Researcher: The target is a YokE-like PH domain-containing protein from Lactobacillales, possibly just one domain of it, and the binder is a nanobody.

Target sequence: MGLIVQHDEIISLLKKLDIYNGDELIIYVTLKVSQPLYVRMNYLNLDNYIVQGAWLAINDNDIKILPVNQLGKLIDDVSVICQDDIDDFSIKKNLLLYTISIADLKGSVVQFRVSSKVLGNKKHHEDFLKLLNKMR

Starting nanobody: DVQLVESGGGLVQAGGSLRLSCAASDFLFSFAVLYWGRQAPGKGREWVSGISGADGRTAYASSVKGRFTISRDNAKNTLYLQMNNLKPEDTALYYCAKVVRSQGGKVYWGQGTQVTVSS

Computed backbone of the complex, before any changes:
Amino acid sequence: MGLIVQHDEIISLLKKLDIYNGDELIIYVTLKVSQPLYVRMNYLNLDNYIVQGAWLAINDNDIKILPVNQLGKLIDDVSVICQDDIDDFSIKKNLLLYTISIADLKGSVVQFRVSSKVLGNKKHHEDFLKLLNKMR
Amino acid sequence: DVQLVESGGGLVQAGGSLRLSCAASDFLFSFAVLYWGRQAPGKGREWVSGISGADGRTAYASSVKGRFTISRDNAKNTLYLQMNNLKPEDTALYYCAKVVRSQGGKVYWGQGTQVTVSS
């Protein structure tokens, strides 16, 4: 019995909400708490996050953000950033750690920390490698 | 880090054709709005053509419309400019560009590729 959210749980929630596209790359991320200017994206419901994590479900049309609580369980507050609202989605590697930056057209920026692997979820690594290859 | 690398320039006779390429990395290409610009000797930079994100809407400067075609290959992260019926006035250094408007209008430019059209 896994302690970490699995991809099938994420897909089930997206299907329940009728927002699953079928081609999403699904990765686990954490907020960069050392950059508070970048965590004030109110419409993404991340205002109060200090050490909270999230799952990103990414395809060519949108980015879905599925936050988790302190126990690592999905919260029913899913945010969607449509392609028309996205100004930038970029990645920077710093040694063994990656930073994903997402900017919207309203001037909001959020930065996420991503590890290549997540203990207990091998699908994260597979989808992360696919995301990197997609950006190459 | 965002990278844009142009290639495909060269010397061509008037009436000829060239295809320019811009290889891009470190951003999600399908979300990006991208442009070709050019700078002729002794002139300022001129916007040539743009292509929007996934819907692929295109726009062209009047001086190139009907002769140039912008396109993108999201699988290869590559932006193209097909240039037909080239004229000596098309001689310029051609650049691809990415603009992040929400970051104060930051522009990422490639180094450019030279196109020279002889009469």

Which site are we considering?

Modeller: It includes the target's strand residues D87 to K93, helical residues such as Q83, D84, L131 and K134, and loop residues such as D60 and L105. Numbering runs sequentially along each chain, without an antibody scheme. None of these binders has been made or tested; all structures and binding effects are predictions.

Researcher: What does S102Q, or S102→Q, in the binder's CDR3 do to the interaction?

Modeller: It is predicted to loosen it. Neither the serine version nor the longer glutamine version can be placed reliably on the target, so contacts offer no explanation. The starting design remains the parent sequence, the best so far, against which the next step is compared.

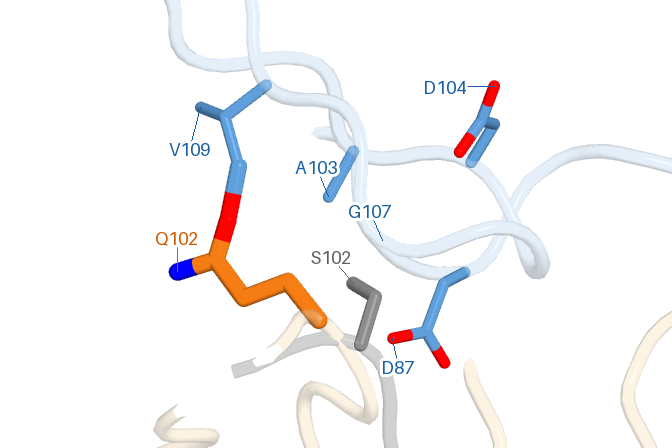
S102→Q near target D87, A103 and D104, with the old side chain gray, the new one orange and target residues blue. Only one of the repeated predictions is pictured each time, with dashes for its possible hydrogen bonds; the text counts only contacts that most of the models share.

Researcher: Is the R101→E variant, also in CDR3, predicted to be the better binder?

Modeller: No, predicted worse. The mutation turns a positive side chain negative, but with the binding geometry uncertain before and after, I cannot tie the loss to any target charge. The binder keeps R101.

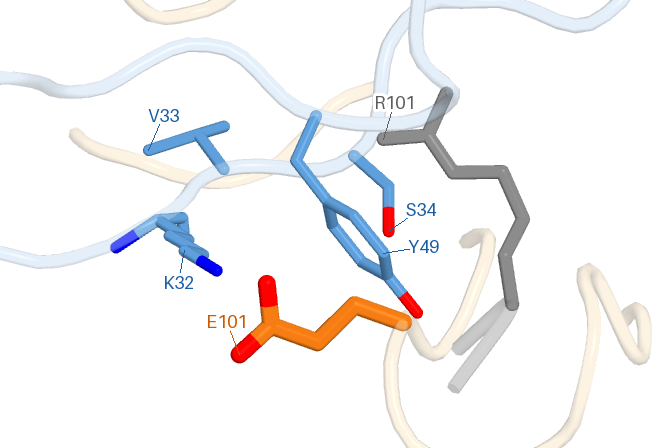
R101→E near target K32, V33, S34 and Y49, with the old binder overlaid on the new pose.

Researcher: Verdict on D26→L in CDR1?

Modeller: Detrimental, by prediction. Leucine replaces an acidic group with a hydrophobic one, and the nanobody still has no dependable position on the target. The cause is unclear, and D26 stays.

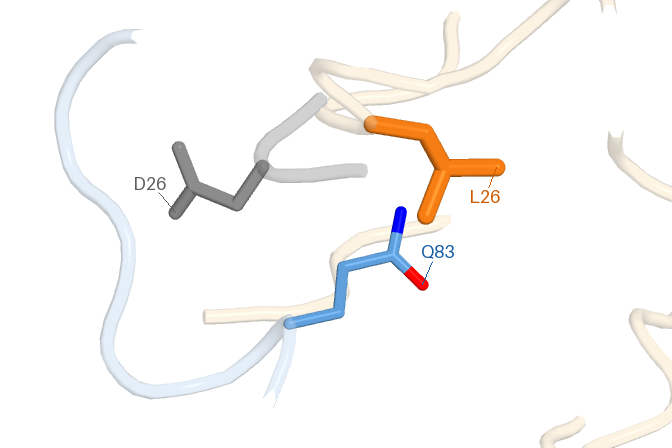
D26→L near target Q83, with the old binder overlaid on the new pose.

Researcher: Should L28→W, in CDR1, go into the affinity-maturation round?

Modeller: Yes; it is predicted to boost binding greatly. The leucine version has no settled placement, whereas the tryptophan version does. W28 lies against target L25, I58, N59, D60, F89, L131 and K134. It hydrogen-bonds to target D60, and its backbone pairs with that of target F89. The large indole probably fills this partly hydrophobic pocket better than leucine can, anchoring the loop. W28 joins the parent sequence.

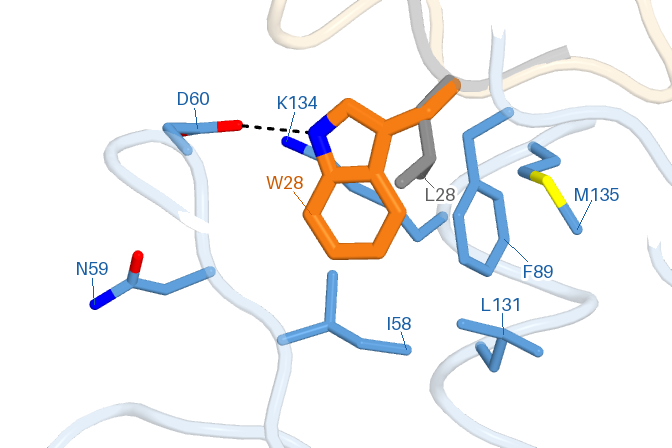
L28→W among target I58, D60, F89, L131 and K134.

Researcher: Does W28→P strengthen binding?

Modeller: No, predicted binding gets much weaker. The contacts around target F89 and L131 give way to an uncertain placement of the whole binder. Proline lacks both the broad aromatic surface and a backbone NH, so it plausibly compromises pocket filling and backbone pairing alike. W28 stays.

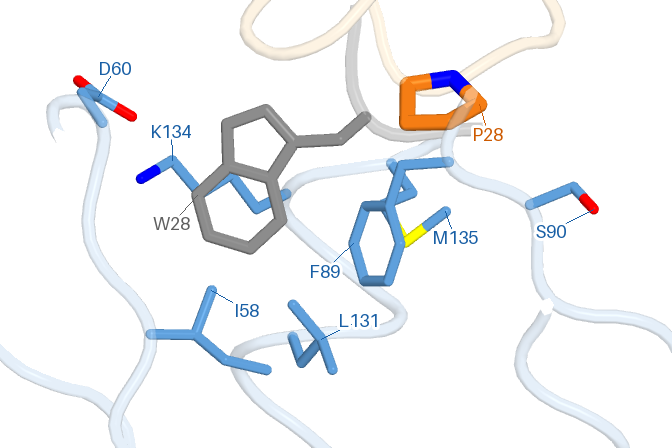
W28→P among target I58, D60, F89 and L131.

Researcher: What does S30→R + A54→S, in CDR1 and CDR2 respectively, do to the interaction?

Modeller: It loosens the modelled interaction sharply. In the parent sequence, S30 hydrogen-bonds to target D60 and A54 rests against target Q83; the variant has no trustworthy binding geometry. Arginine may be too bulky despite the acidic neighbor, but this step cannot separate the mutations. Neither is kept.

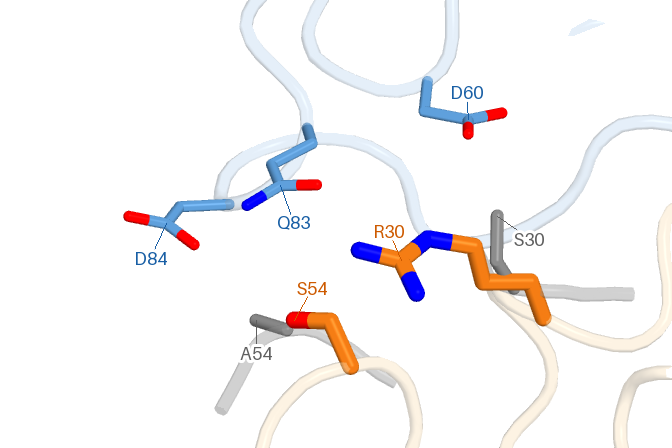
S30→R + A54→S near target D60, Q83 and D84.

Researcher: Is V100→N, in CDR3, predicted to give the better binder?

Modeller: No, predicted comparable. Asparagine sits against target D88 as valine does, and binder S102 gains contact with target D87 without a clear benefit. A polar side chain can evidently be tolerated here, but the parent sequence is unchanged.

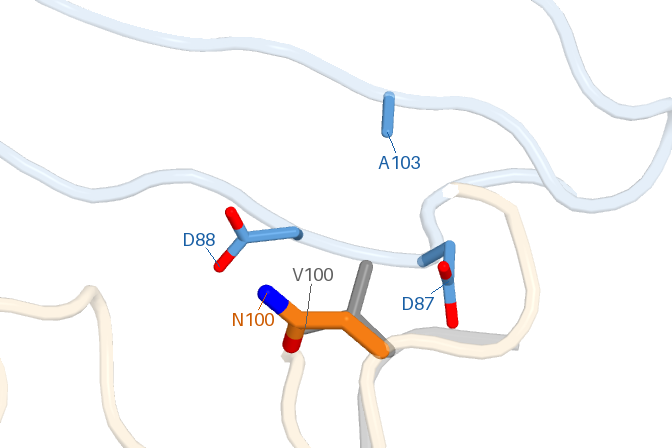
V100→N beside target D87, D88 and A103.

Researcher: Verdict on F27→L in CDR1?

Modeller: Strongly detrimental in the predictions. F27 lies against target S90, and with leucine the complex is no longer well defined. Hydrophobicity alone seems insufficient; the flat ring may cover the target strand better or help orient neighboring binder W28. F27 stays.

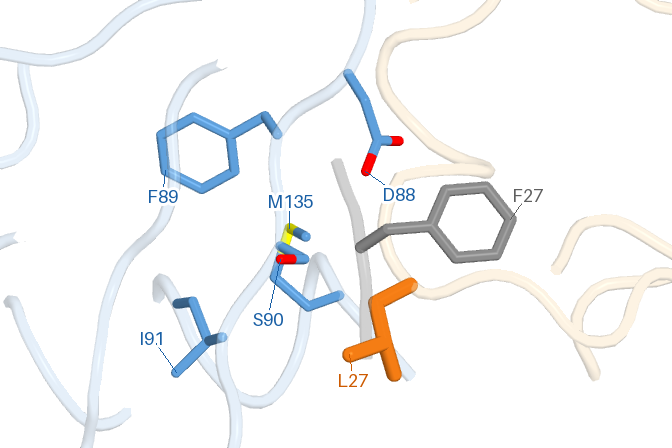
F27→L near target D88, F89, S90 and I91.

Researcher: Should V100→L go into the maturation round?

Modeller: Yes; it is expected to boost binding. Valine contacts target D88, while leucine reaches D87 as well. Nearby, binder S102 gains a hydrogen bond to the backbone of target D104 and contact with target L105. The extra reach may seat CDR3 more snugly. L100 joins W28 in the parent sequence.

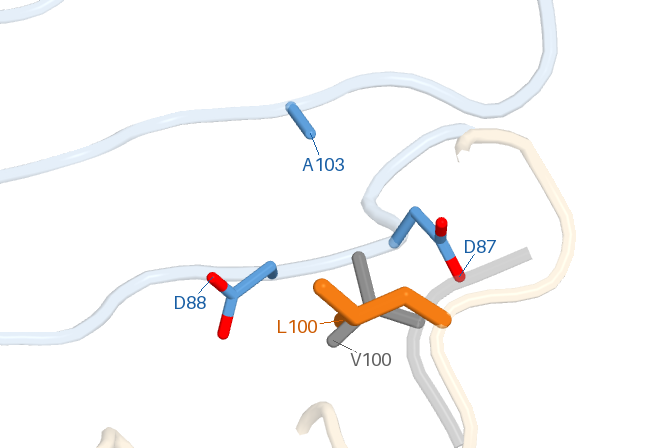
V100→L beside target D87, D88 and A103.

Researcher: Does S102→W in CDR3 strengthen binding?

Modeller: No, computed binding gets weaker. Serine hydrogen-bonds to target D87 and the D104 backbone, and touches L105. Tryptophan keeps the bond from its own backbone to target D87, but trades the rest for a hydrogen bond to D88 and contact with target D88, S101, A103 and V109.

The changes spread. Binder D1 gains a salt bridge with target K92, and binder S30 and F31 engage target Q83, but target I91 loses its backbone bond with binder D1 and its packing with binder D26. The bulky ring may shift the binder at a cost the new contacts do not repay. The mutation is dropped.

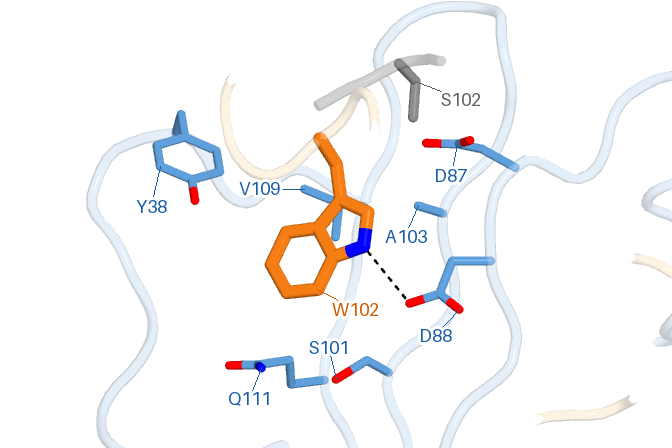
S102→W near target D87, D88, S101, A103 and V109, with the old binder overlaid on the new pose.

Researcher: What does L100→T do to the interaction?

Modeller: It is predicted to loosen it greatly. Threonine retains contact with target D88 but not D87. Binder S102 loses its hold on target D104 and L105, and binder D1 loses its backbone bond to target I91. Shorter reach may contribute, although valine and asparagine also miss D87, so that contact may not explain the whole drop. L100 stays.

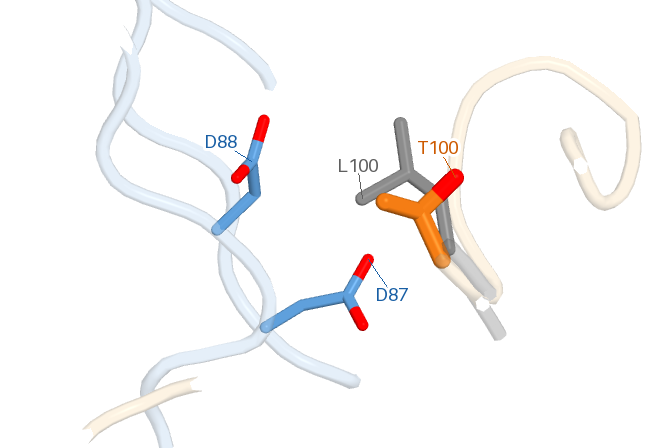
L100→T beside target D87 and D88.

Researcher: Is the V99→I variant, in CDR3, predicted to bind better?

Modeller: No, predicted about the same. Either residue only grazes target D87, so the added carbon probably has little to engage. The parent sequence keeps V99.

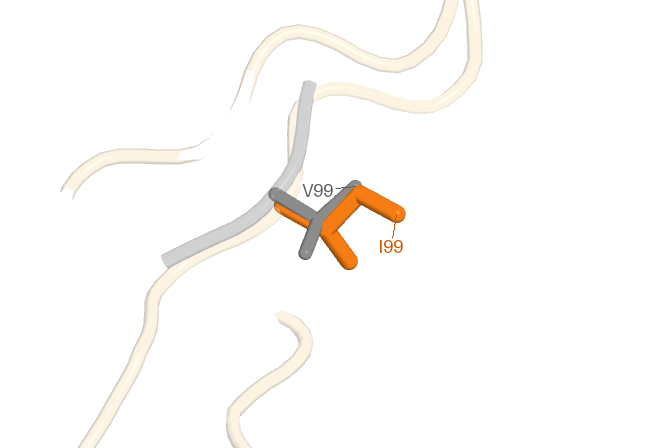
V99→I, with no target residue close enough to be drawn.

Researcher: Verdict on S30→Q in CDR1?

Modeller: Highly detrimental, as modelled. Serine's hydrogen bond to target D60 belongs to an arrangement that becomes uncertain with glutamine. Glutamine can form hydrogen bonds too, so its length is the likelier problem, which also fits the earlier variant containing arginine here. S30 stays.

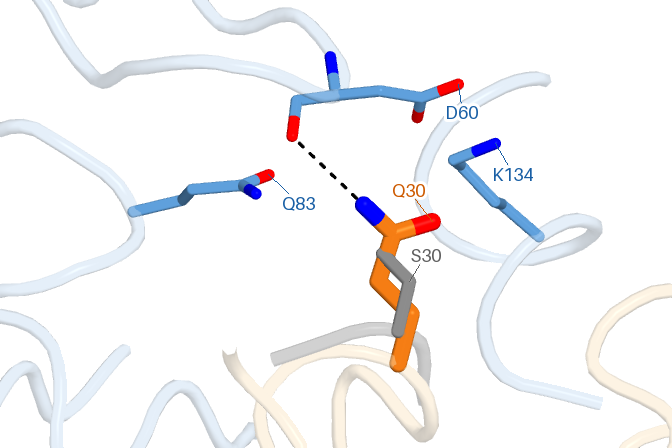
S30→Q near target D60, Q83 and K134.

Researcher: Should F31→D + A54→K, in CDR1 and CDR2, go into the maturation round?

Modeller: No; the pair is predicted to undermine binding severely. In the parent sequence, F31 nestles against target D60, I63, I86 and F89, while A54 only brushes target Q83 and D84. The variant cannot be placed with confidence. Aspartate would seem poorly suited to a hydrophobic patch bordered by another aspartate, though this step isolates neither mutation. The parent sequence is unchanged.

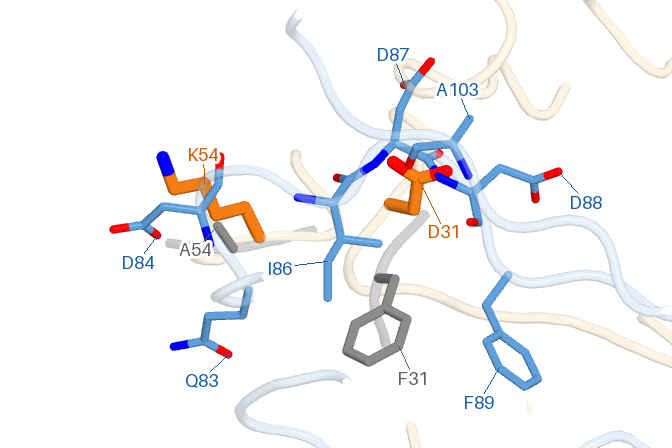
F31→D + A54→K near target Q83, D84, I86 and F89, with the variant overlaid on the earlier design's pose.

Researcher: Does A54→K + S102→G, in CDR2 and CDR3, strengthen binding?

Modeller: Yes, it strengthens predicted binding. Where alanine hardly reaches, lysine lies along target Q83 and D84 and forms a salt bridge with D84. Glycine gives up serine's side-chain contacts with target D87, D104 and L105 but keeps the backbone bond to D87. Binder Q103 gains a hydrogen bond to the backbone of target G107.

Charge pairing and a more flexible CDR3 could both help, so neither mutation gets sole credit, and both enter the parent sequence. Since lysine is accommodated here, F31→D becomes the likelier cause of the previous step's loss.

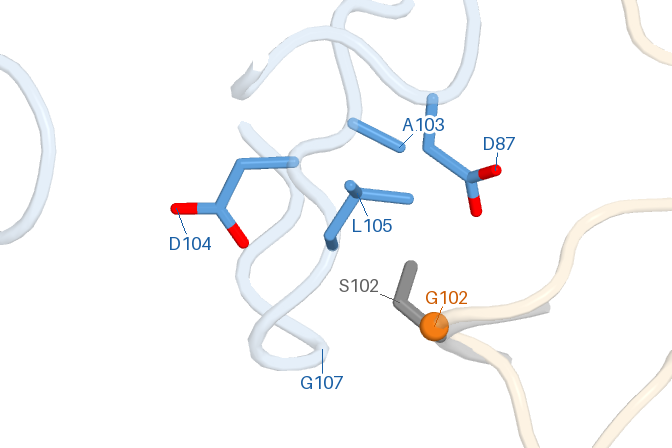
S102→G near target D87, D104, L105 and G107.

Researcher: What does F31→G, in CDR1, do to the interaction?

Modeller: It loosens the computed interaction drastically. The ring's contacts with target D60, I63, I86 and F89 disappear, and glycine makes no lasting contact of its own. Packing is also lost between binder D26 and target I91, binder W28 and target L25, and binder K54 and target D84. Binder W28, K54 and N77 find new contacts with target M135, N61 and R136, respectively, apparently without compensating. The ring probably both covers its own patch and holds the surrounding interface in position. F31 stays.

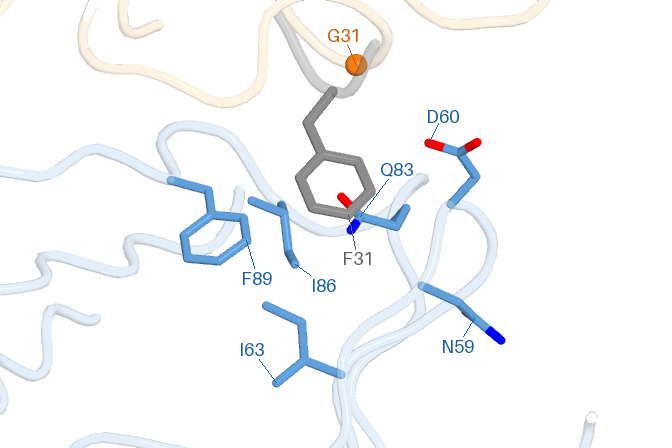
F31→G among target D60, I63, I86 and F89.

Researcher: Is F27→V + F31→L, both in CDR1, predicted to give the better binder?

Modeller: No, predicted far worse. With the rings against target S90 and the I63, I86 and F89 patch replaced by smaller aliphatic groups, no reliable arrangement emerges. The effects cannot be separated, but they fit the earlier losses on removing either phenylalanine. Neither mutation is kept.

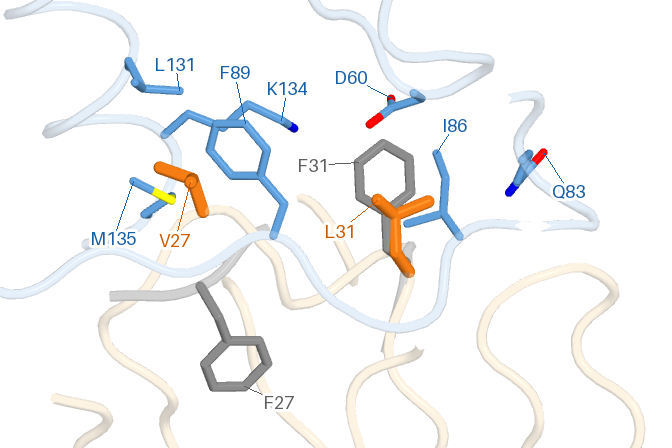
F27→V + F31→L near target D60, I86, F89 and M135, with the variant overlaid on the earlier design's pose.

Researcher: Which design ranks highest overall?

Modeller: The one carrying L28→W + A54→K + V100→L + S102→G. It is predicted to bind far better than the start, with a confidently modelled interface.

Its sequence: DVQLVESGGGLVQAGGSLRLSCAASDFWFSFAVLYWGRQAPGKGREWVSGISGKDGRTAYASSVKGRFTISRDNAKNTLYLQMNNLKPEDTALYYCAKVLRGQGGKVYWGQGTQVTVSS

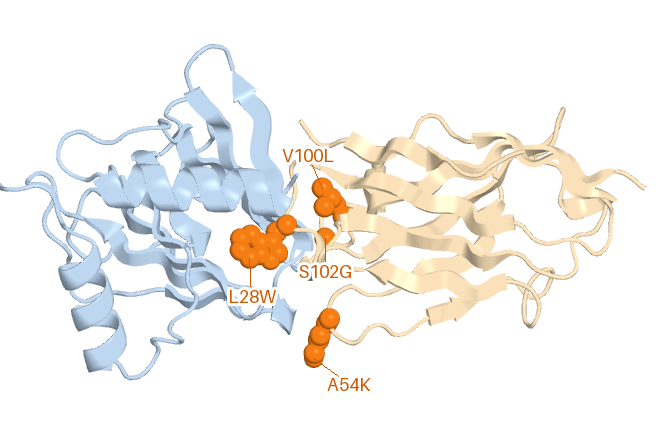
The whole final complex, with the target pale blue, the binder pale orange and side chains that differ from the start as orange spheres.

Researcher: What does this target want from a binder?

Modeller: The predictions favor an aromatic CDR1: W28 in the pocket around target I58, F89 and L131, F31 on the patch around target I63 and I86, and F27 over target S90. Among them, a small serine at binder position 30 hydrogen-bonds to target D60. Backbone bonds from binder D1 and D26 to target I91, and from W28 to target F89, add to that grip.

Along the target's acidic stretch, the favored design pairs binder K54, K98 and R101 with target D84, D88 and D87, respectively. Binder L100 spans target D87 and D88, while a small residue at position 102 bonds to D87 through its backbone. K54 and G102 are supported only as a pair, and K98 only by its modelled contact.

The predictions argue against shrinking the CDR1 aromatics, lengthening the side chain at 30 or 102, reversing the charge at 101, or placing leucine at 26 or threonine at 100. Extra bulk at 99, where the binder scarcely meets the target, brings no expected gain.